Researcher: A phenylalanine stands out on one helix of the DNA-binding protein YbaB, among alanines, leucines and a few charged residues. YbaB, from Actinomycetes, is the target for a nanobody, and each chain is numbered sequentially rather than by an antibody scheme.

Target sequence, possibly a single domain: MDSAGFTDPEVAEMVEHLTRQQEEIAQVQRSVEAMLVKGSSRGREVVATVRGTGELAEVSIDPAALRRFDAHDLGTVVTEAVNDARRRLAKASEARFAPLLAVADRLA

Starting nanobody: QVQLVESGGGLVQAGDSLRLSCAASGRTSGTNSMGWFRQALGKEREFVAVITSSGDTTYYTDSVKGRFTISRDNAKNTVYLQMNSLKPEDTAVYYCARTDLYRTSGGRYVLSKIYWGQGTQVTVSS

Co-folded model of the target and the binder:
Amino acid sequence: MDSAGFTDPEVAEMVEHLTRQQEEIAQVQRSVEAMLVKGSSRGREVVATVRGTGELAEVSIDPAALRRFDAHDLGTVVTEAVNDARRRLAKASEARFAPLLAVADRLA
Amino acid sequence: QVQLVESGGGLVQAGDSLRLSCAASGRTSGTNSMGWFRQALGKEREFVAVITSSGDTTYYTDSVKGRFTISRDNAKNTVYLQMNSLKPEDTAVYYCARTDLYRTSGGRYVLSKIYWGQGTQVTVSS
């Protein structure tokens, strides 16, 4: 039995389309969330790892850095590494989502 | 609200070059991918090219690879399509498109709807 909005073929097609669109986005989202992205300080004394979610997962410090830098300078070097990891994450995430534009009109 | 204005279309001969521009205005959150689609008379709109917010990553449909180049100037909020070695098959209305990518507080990425320009006609005569 047809009612406005429930059994209309155009509404059913729209719902199927939106479902497929959300699954495409979710698949890319899962791919991005599974990433681990590393960044480093300019001198490579510190390597930071961020998760695809943006969460900082690990900071690895070369023991020699502890003898070379005081606490303030070490904090600066760690910040360099974290910021580098976040820039790389942003770039990688954009690259994974960009192809969705190519199919978005077809999915509309 | 995002507004997209294309320019640079026209009538050219096969083998010629043409450069399309798309100026974006309005504020959105997050980063954006921008691209070009085209629609020939009697055909469905088809993807041509896309470029990421940074400009570092591009994708092209097979029929234009090696002939078309997408680029962007973020200071001008403008994306370009350089079309070389044009063929009559490239005749179409060319549409600029934009989608924004943003991150929710829960860490999920969300794409906006596609924002479309009004289109610019490119006609390539043999």
């Amino acid at each position: 039995m047809d009612s406005a909005g429930f059994t209309d073929p155009e509404v059913a097609e729209m719902v199927e389309h939106l479902t497929r669109q959300q699954e495409e986005i979710a698949q890319v989202q899962r791919s991005v969330e599974a990433m681990l992205v590393k960044g480093s300080s300019r001198g490579r004394e510190v390597v930071a790892t961020v998760r695809g979610t943006g969460e900082l997962a690990e900071v690895s410090i070369d023991p020699a850095a502890l003898r070379r830098f005081d606490a303030h300078d070490l904090g600066t070097v760690v910040t360099e590494a974290v910021n580098d990891a976040r820039r790389r994450l942003a770039k990688a995430s954009e690259a994974r989502f960009a192809p969705l534009l190519a199919v978005a009109d077809r999915l509309a | 609200q995002v507004q997209l204005v294309e320019s640079g279309g026209g009538l050219v001969q096969a083998g010629d070059s043409l450069r399309l521009s798309c100026a974006a205005s309005g504020r959105t959150s997050g980063t954006n991918s921008m691209g070009w689609f085209r629609q020939a008379l009697g055909k469905e709109r088809e993807f041509v090219a896309v470029i990421t917010s940074s400009g570092d990553t591009t994708y092209y449909t097979d029929s234009v690879k090696g002939r078309f180049t997408i680029s962007r100037d973020n200071a001008k909020n403008t994306v370009y399509l350089q079309m070389n070695s044009l063929k009559p098959e490239d005749t179409a209305v060319y549409y600029c498109a934009r989608t924004d990518l943003y991150r929710t507080s829960g860490g999920r990425y969300v794409l906006s709807k596609i924002y479309w320009g009004q289109g610019t006609q490119v006609t390539v005569s043999s």

Modeller: All structures and effects here come from comparing computed predictions, and none is measured. The starting nanobody cannot be placed reliably on the target.

Researcher: Then the old residues have no known partners in the first trial, A97D+R108Q in the binder's CDR3. What is the impact on binding strength?

Modeller: Predicted binding strength decreases. The pair shifts the loop toward negative charge, but placement stays uncertain, so contacts offer no explanation.

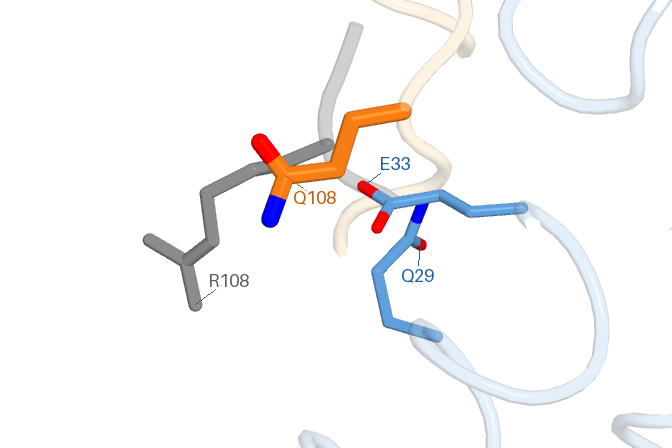
R108Q near target Q29 and E33, with the old side chain gray, the new one orange and target residues blue. The close-ups each come from a single predicted structure, whose polar contacts are dashed; the text goes by what most predictions agree on, which may be fewer bonds.

Researcher: What's the likely effect of T57Y+Y109I, in CDR2 and CDR3, again with no established contacts?

Modeller: Likely a loss in predicted binding. One aromatic ring arrives and another leaves, the pose is still unresolved, and neither substitution can be singled out.

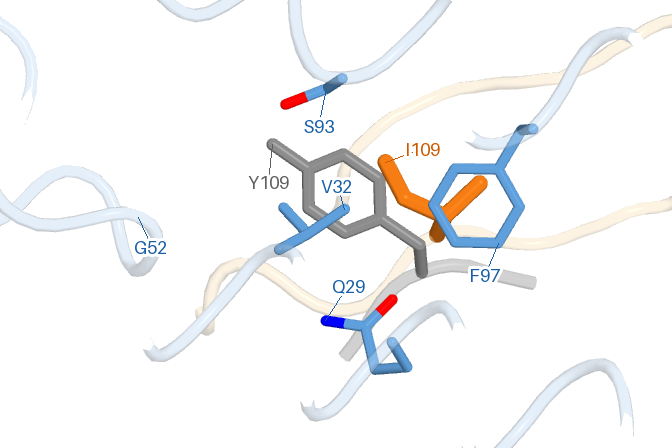
Y109I with target Q29, V32, G52, S93 and F97.

Researcher: The binder's L101, in CDR3, also has no clear partner. With L101P, is binding increased, decreased or unchanged?

Modeller: Decreased, in the prediction. Proline restricts the backbone and removes a large hydrophobic side chain, though without a dependable pose either explanation is a guess.

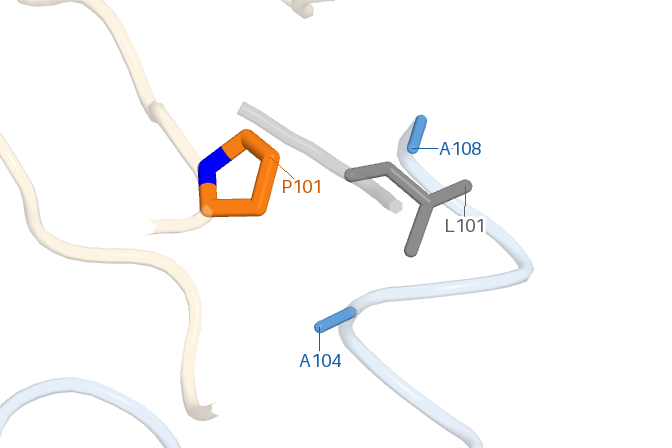
L101P with target A104 and A108, the old binder laid onto the new pose.

Researcher: Would T99Q, at another CDR3 position without known contacts, tighten or loosen the grip?

Modeller: Tighten it, as modelled. A credible pose emerges, with Q99 resting against the target's L101. Glutamine's longer reach may help seat the loop. This becomes the parent sequence, the best so far, on which further substitutions are made.

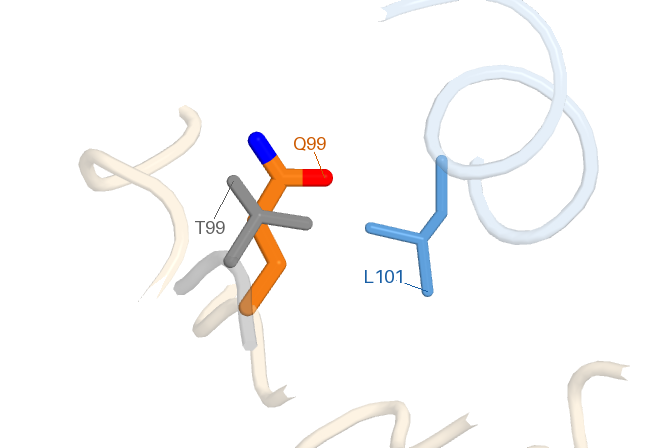
T99Q with target L101.

Researcher: The binder's G35, in CDR1, just grazes the target's L101. Could G35D cost some grip?

Modeller: Yes, the predicted grip loosens greatly, and the pose is lost. Aspartate probably forces bulk and charge into a tight spot beside a hydrophobic residue. Glycine stays.

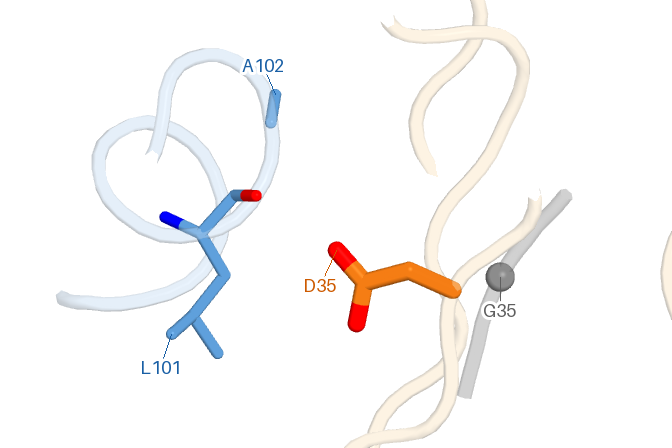
G35D with target L101 and A102.

Researcher: In CDR2, S54 brushes target K91 and E94, while the binder's L101 lies against E94 and F97. Is S54G+L101S a good or bad idea for binding?

Modeller: A bad idea by the prediction; binding drops and placement becomes unreliable. Serine would cover F97 poorly compared with leucine, but glycine could also make CDR2 floppier, and the two effects cannot be separated.

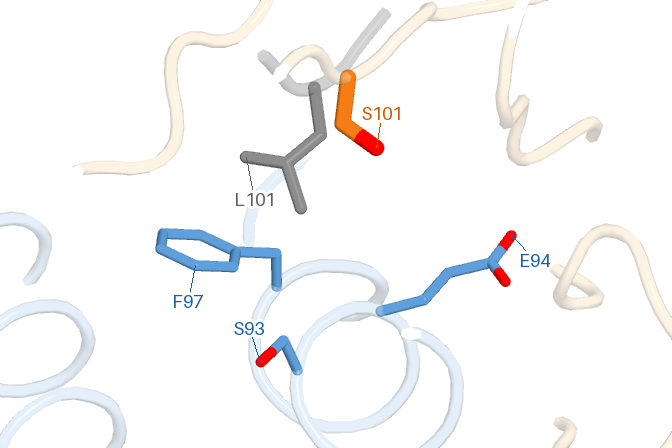
L101S with target S93, E94 and F97.

Researcher: T57 in CDR2 sits against target A95. How does T57L affect binding strength?

Modeller: Computed binding strength decreases, with no trustworthy pose left. Leucine is larger and lacks a hydroxyl, so it may fit poorly where the loop comes close to the helix.

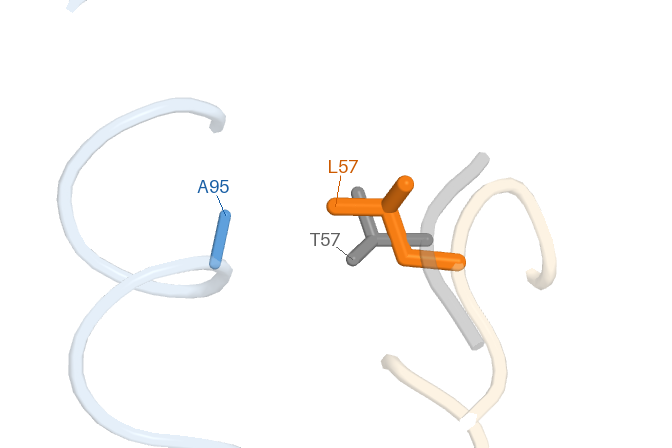
T57L with target A95.

Researcher: What's the likely effect of S33V+T57I? The binder's S33, in CDR1, lightly touches target E94 and A98, and T57 has its contact with A95.

Modeller: Likely a large loss in predicted binding, and the pose dissolves. Both substitutions replace a small hydroxyl side chain with a bulkier hydrophobic one. Crowding is plausible, though this trial cannot say where.

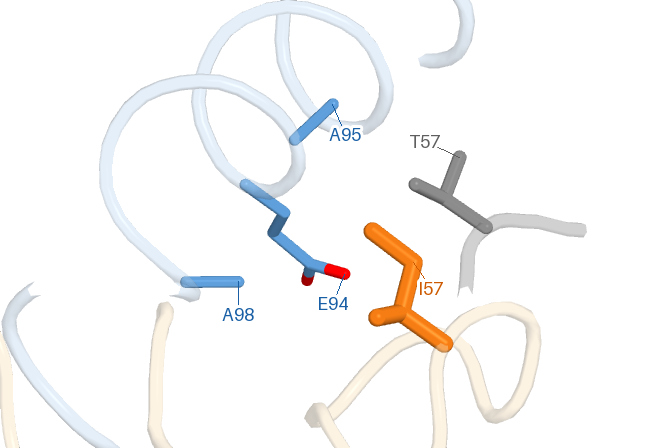
T57I with target E94, A95 and A98.

Researcher: T52 in CDR2 leans on target E94. How would you classify binding with T52V?

Modeller: Decreased, according to the model, which no longer settles on a pose. Valine has nearly threonine's shape, so the missing hydroxyl is the likely cause. A methyl group cannot hydrogen-bond to a neighbouring glutamate.

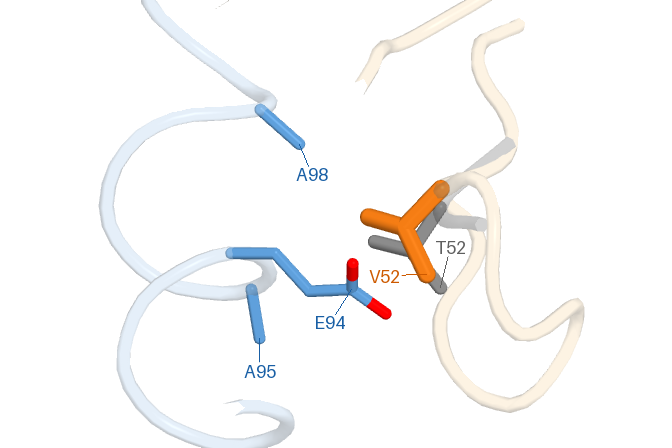
T52V with target E94, A95 and A98.

Researcher: Y109 in CDR3 contacts target Q29, V32, S93 and F97. It hydrogen-bonds to S93 and the backbone of G52, and makes a backbone hydrogen bond with Q29. Would Y109T tighten or loosen the grip?

Modeller: Neither, the prediction suggests. Threonine keeps only the backbone bond with Q29 and the contact with F97. Elsewhere, the binder's S54 gains a backbone hydrogen bond with E94, and Q99 leaves target L101. The new bond may compensate, or the ring may matter less than its contacts imply. The parent sequence keeps tyrosine.

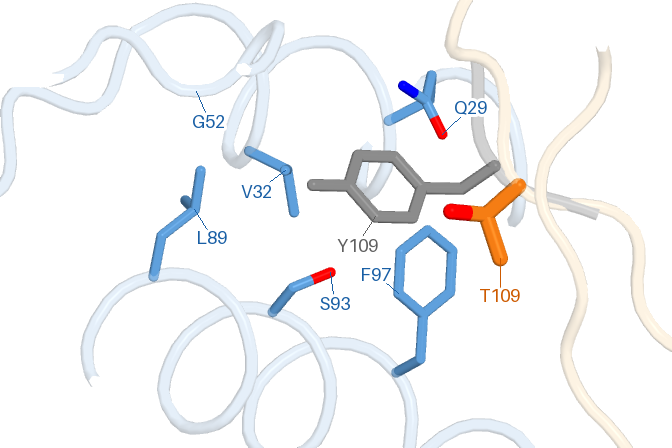
Y109T with target Q29, V32, G52, L89, S93 and F97.

Researcher: Could T57I alone, at the residue facing target A95, cost some grip?

Modeller: Yes, the modelled grip loosens and the pose becomes uncertain. Isoleucine keeps threonine's branching yet fares like leucine, suggesting that small size or the hydroxyl matters. The drop is smaller than with S33V+T57I, so S33V probably added harm there.

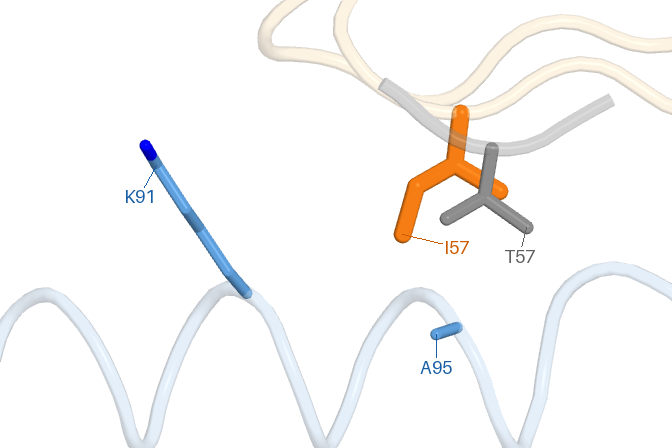
T57I with target K91 and A95.

Researcher: V50 in CDR2 meets the target's L101. Is V50I a good or bad idea?

Modeller: Neither, really; predicted binding holds steady. Isoleucine reaches target A98 and A102 as well as L101, and the binder's F37 picks up A102, but its L111 loses target I25. The hydrophobic patch seems to have room for the extra carbon without clearly rewarding it. The parent sequence is unchanged.

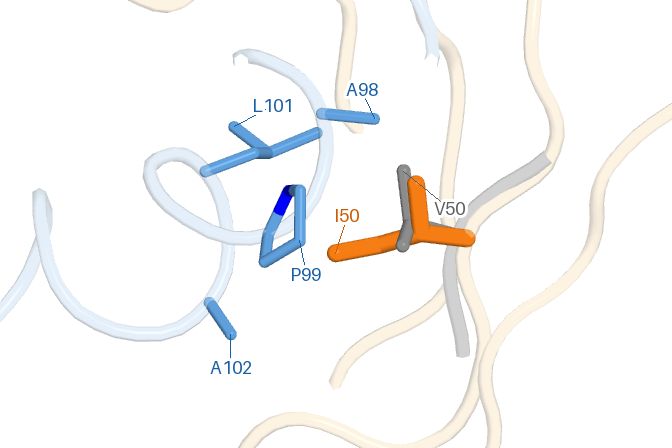
V50I with target A98, P99, L101 and A102.

Researcher: What does S54Y do to binding strength, given the serine's faint contact with target K91 and E94?

Modeller: Predicted binding strength is essentially unaffected. The ring lies against K91, and the binder's R103 meets target T53. However, binder Y59 loses its contact with A98 and its hydrogen bond to A95's backbone, and Y109 loses its bond to S93. Gains and losses may cancel, and serine stays.

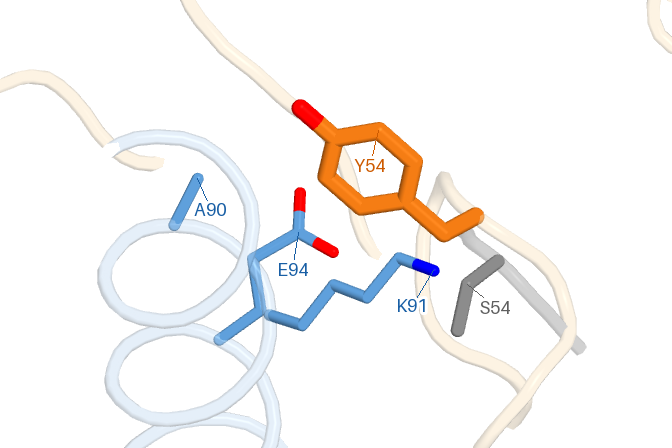
S54Y with target A90, K91 and E94.

Researcher: What's the likely effect of T52R+I114F? T52 rests on target E94, and I114 in CDR3 on target L101 and A104.

Modeller: Likely a large loss in computed binding, with no dependable pose. Arginine could in principle pair with glutamate, but it may be too long for this spot. Phenylalanine could equally crowd its own site, so the cause is unresolved.

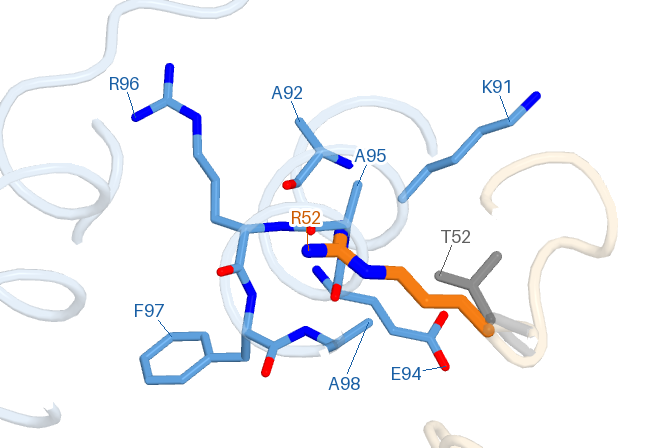
T52R with target K91 and the stretch around E94, A95 and A98, the variant laid onto the earlier design's pose.

Researcher: S53 in CDR2 makes a backbone hydrogen bond with target E94. Does S53N leave binding increased, decreased or unchanged?

Modeller: About unchanged, as predicted. Asparagine keeps that bond, the binder's S54 adds another like it, and Y109 loses its packing against target Q29. A main-chain bond can survive a side-chain swap, which may explain the tolerance. The substitution is not carried forward.

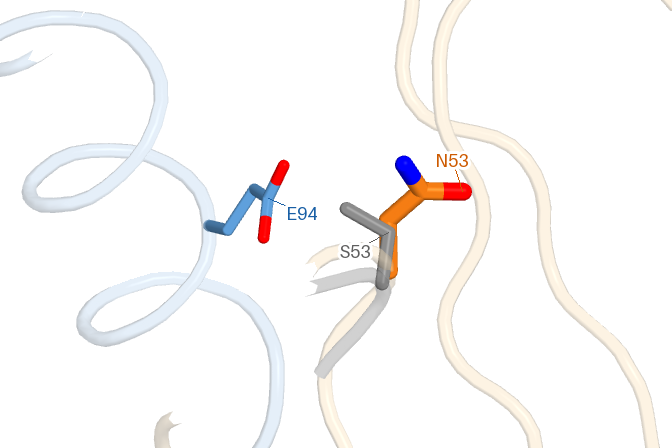
S53N with target E94.

Researcher: Would T52W, replacing the threonine against target E94, tighten or loosen the grip?

Modeller: Loosen it sharply, in the model, and no reliable pose remains. Tryptophan fares worse than valine did, which suggests that this position needs a small side chain as well as a hydroxyl.

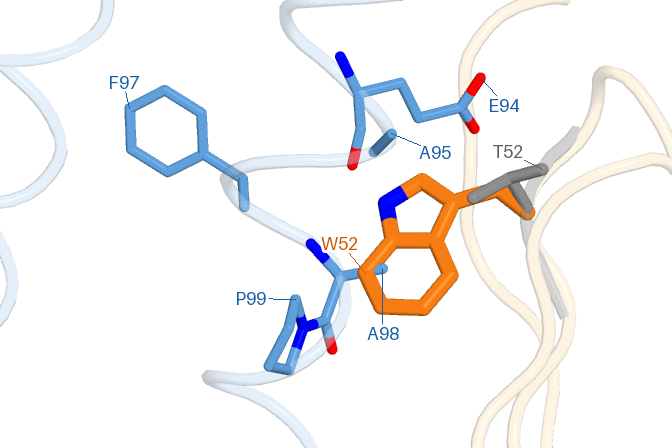
T52W with target E94, A95, F97, A98 and P99, the variant laid onto the earlier design's pose.

Researcher: T31 in CDR1 only skims target E94, and V50 touches target L101. Could T31S+V50I cost some grip?

Modeller: No, the predicted grip tightens, and this becomes the parent sequence. S31 nestles against E94 and hydrogen-bonds to it, I50 covers target L101 and A102, and the binder's S54 gains a backbone bond with E94. Binder Y59, Q99 and L111 lose contact with target A98, L101 and L100, respectively. Since V50I alone was neutral, the gain probably comes from T31S or the combination. Shedding a methyl may let the hydroxyl approach the glutamate.

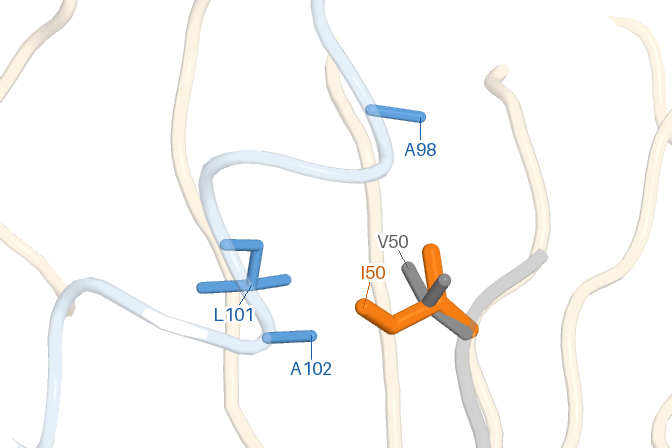
V50I with target A98, L101 and A102.

Researcher: Y59 in CDR2 now lies against target P99 and hydrogen-bonds to the backbone of A95. Is Y59I a good or bad idea?

Modeller: A good idea by the prediction; affinity rises, and the substitution is kept. Isoleucine gives up that bond but fits against both A98 and P99. The binder's S53 and S54 gain further hydrogen bonds to E94, while S33 loses A98 and Y109 loses its bond to S93. The smaller hydrophobic side chain may let CDR2 settle closer around the glutamate.

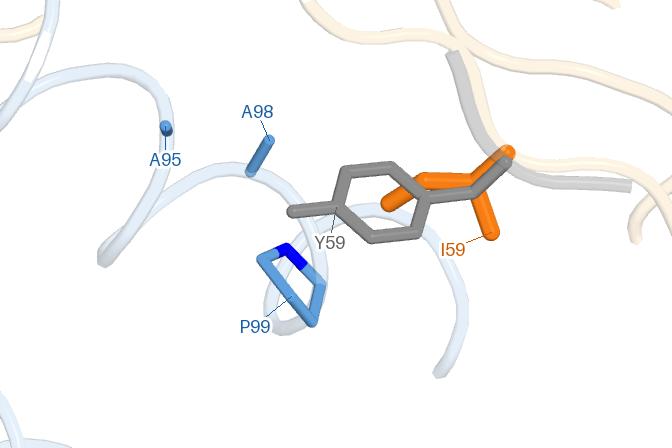
Y59I with target A95, A98 and P99.

Researcher: Which design is best overall?

Modeller: The one carrying T31S+V50I+Y59I+T99Q. Its predicted binding is far better than the start's, though the interface is only moderately confident.

Final sequence: QVQLVESGGGLVQAGDSLRLSCAASGRTSGSNSMGWFRQALGKEREFVAIITSSGDTTIYTDSVKGRFTISRDNAKNTVYLQMNSLKPEDTAVYYCARQDLYRTSGGRYVLSKIYWGQGTQVTVSS

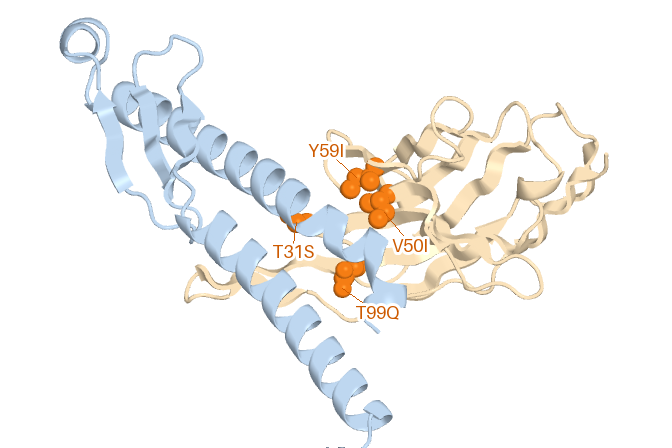
The whole final complex, with the target pale blue, the binder pale orange and side chains that differ from the start as orange spheres.

Researcher: So what does this target want from a binder?

Modeller: The predictions favor small hydroxyl side chains around target E94, where the binder's S31, T52, S53 and S54 all form hydrogen bonds. Position 52 is the strictest of those tested alone, whereas 53 accepts asparagine and 54 accepts tyrosine.

They also favor hydrophobic cover along the helix. Binder L101, Y109 and L111 surround target F97, although threonine can replace Y109. Binder F37, F47, I50 and I114 cover the patch formed by target L101, A102 and A104, and I59 suits A98 and P99. Salt bridges flank this surface, from binder D56 to target K91 and binder R45 to target D105, though no trial tests them. Glutamine is favored over threonine at binder position 99, even though its direct contact does not persist.

On the binder, the predictions argue against aspartate at 35, valine or tryptophan at 52, larger hydrophobic residues at 57 and, less surely, giving up the leucine at 101.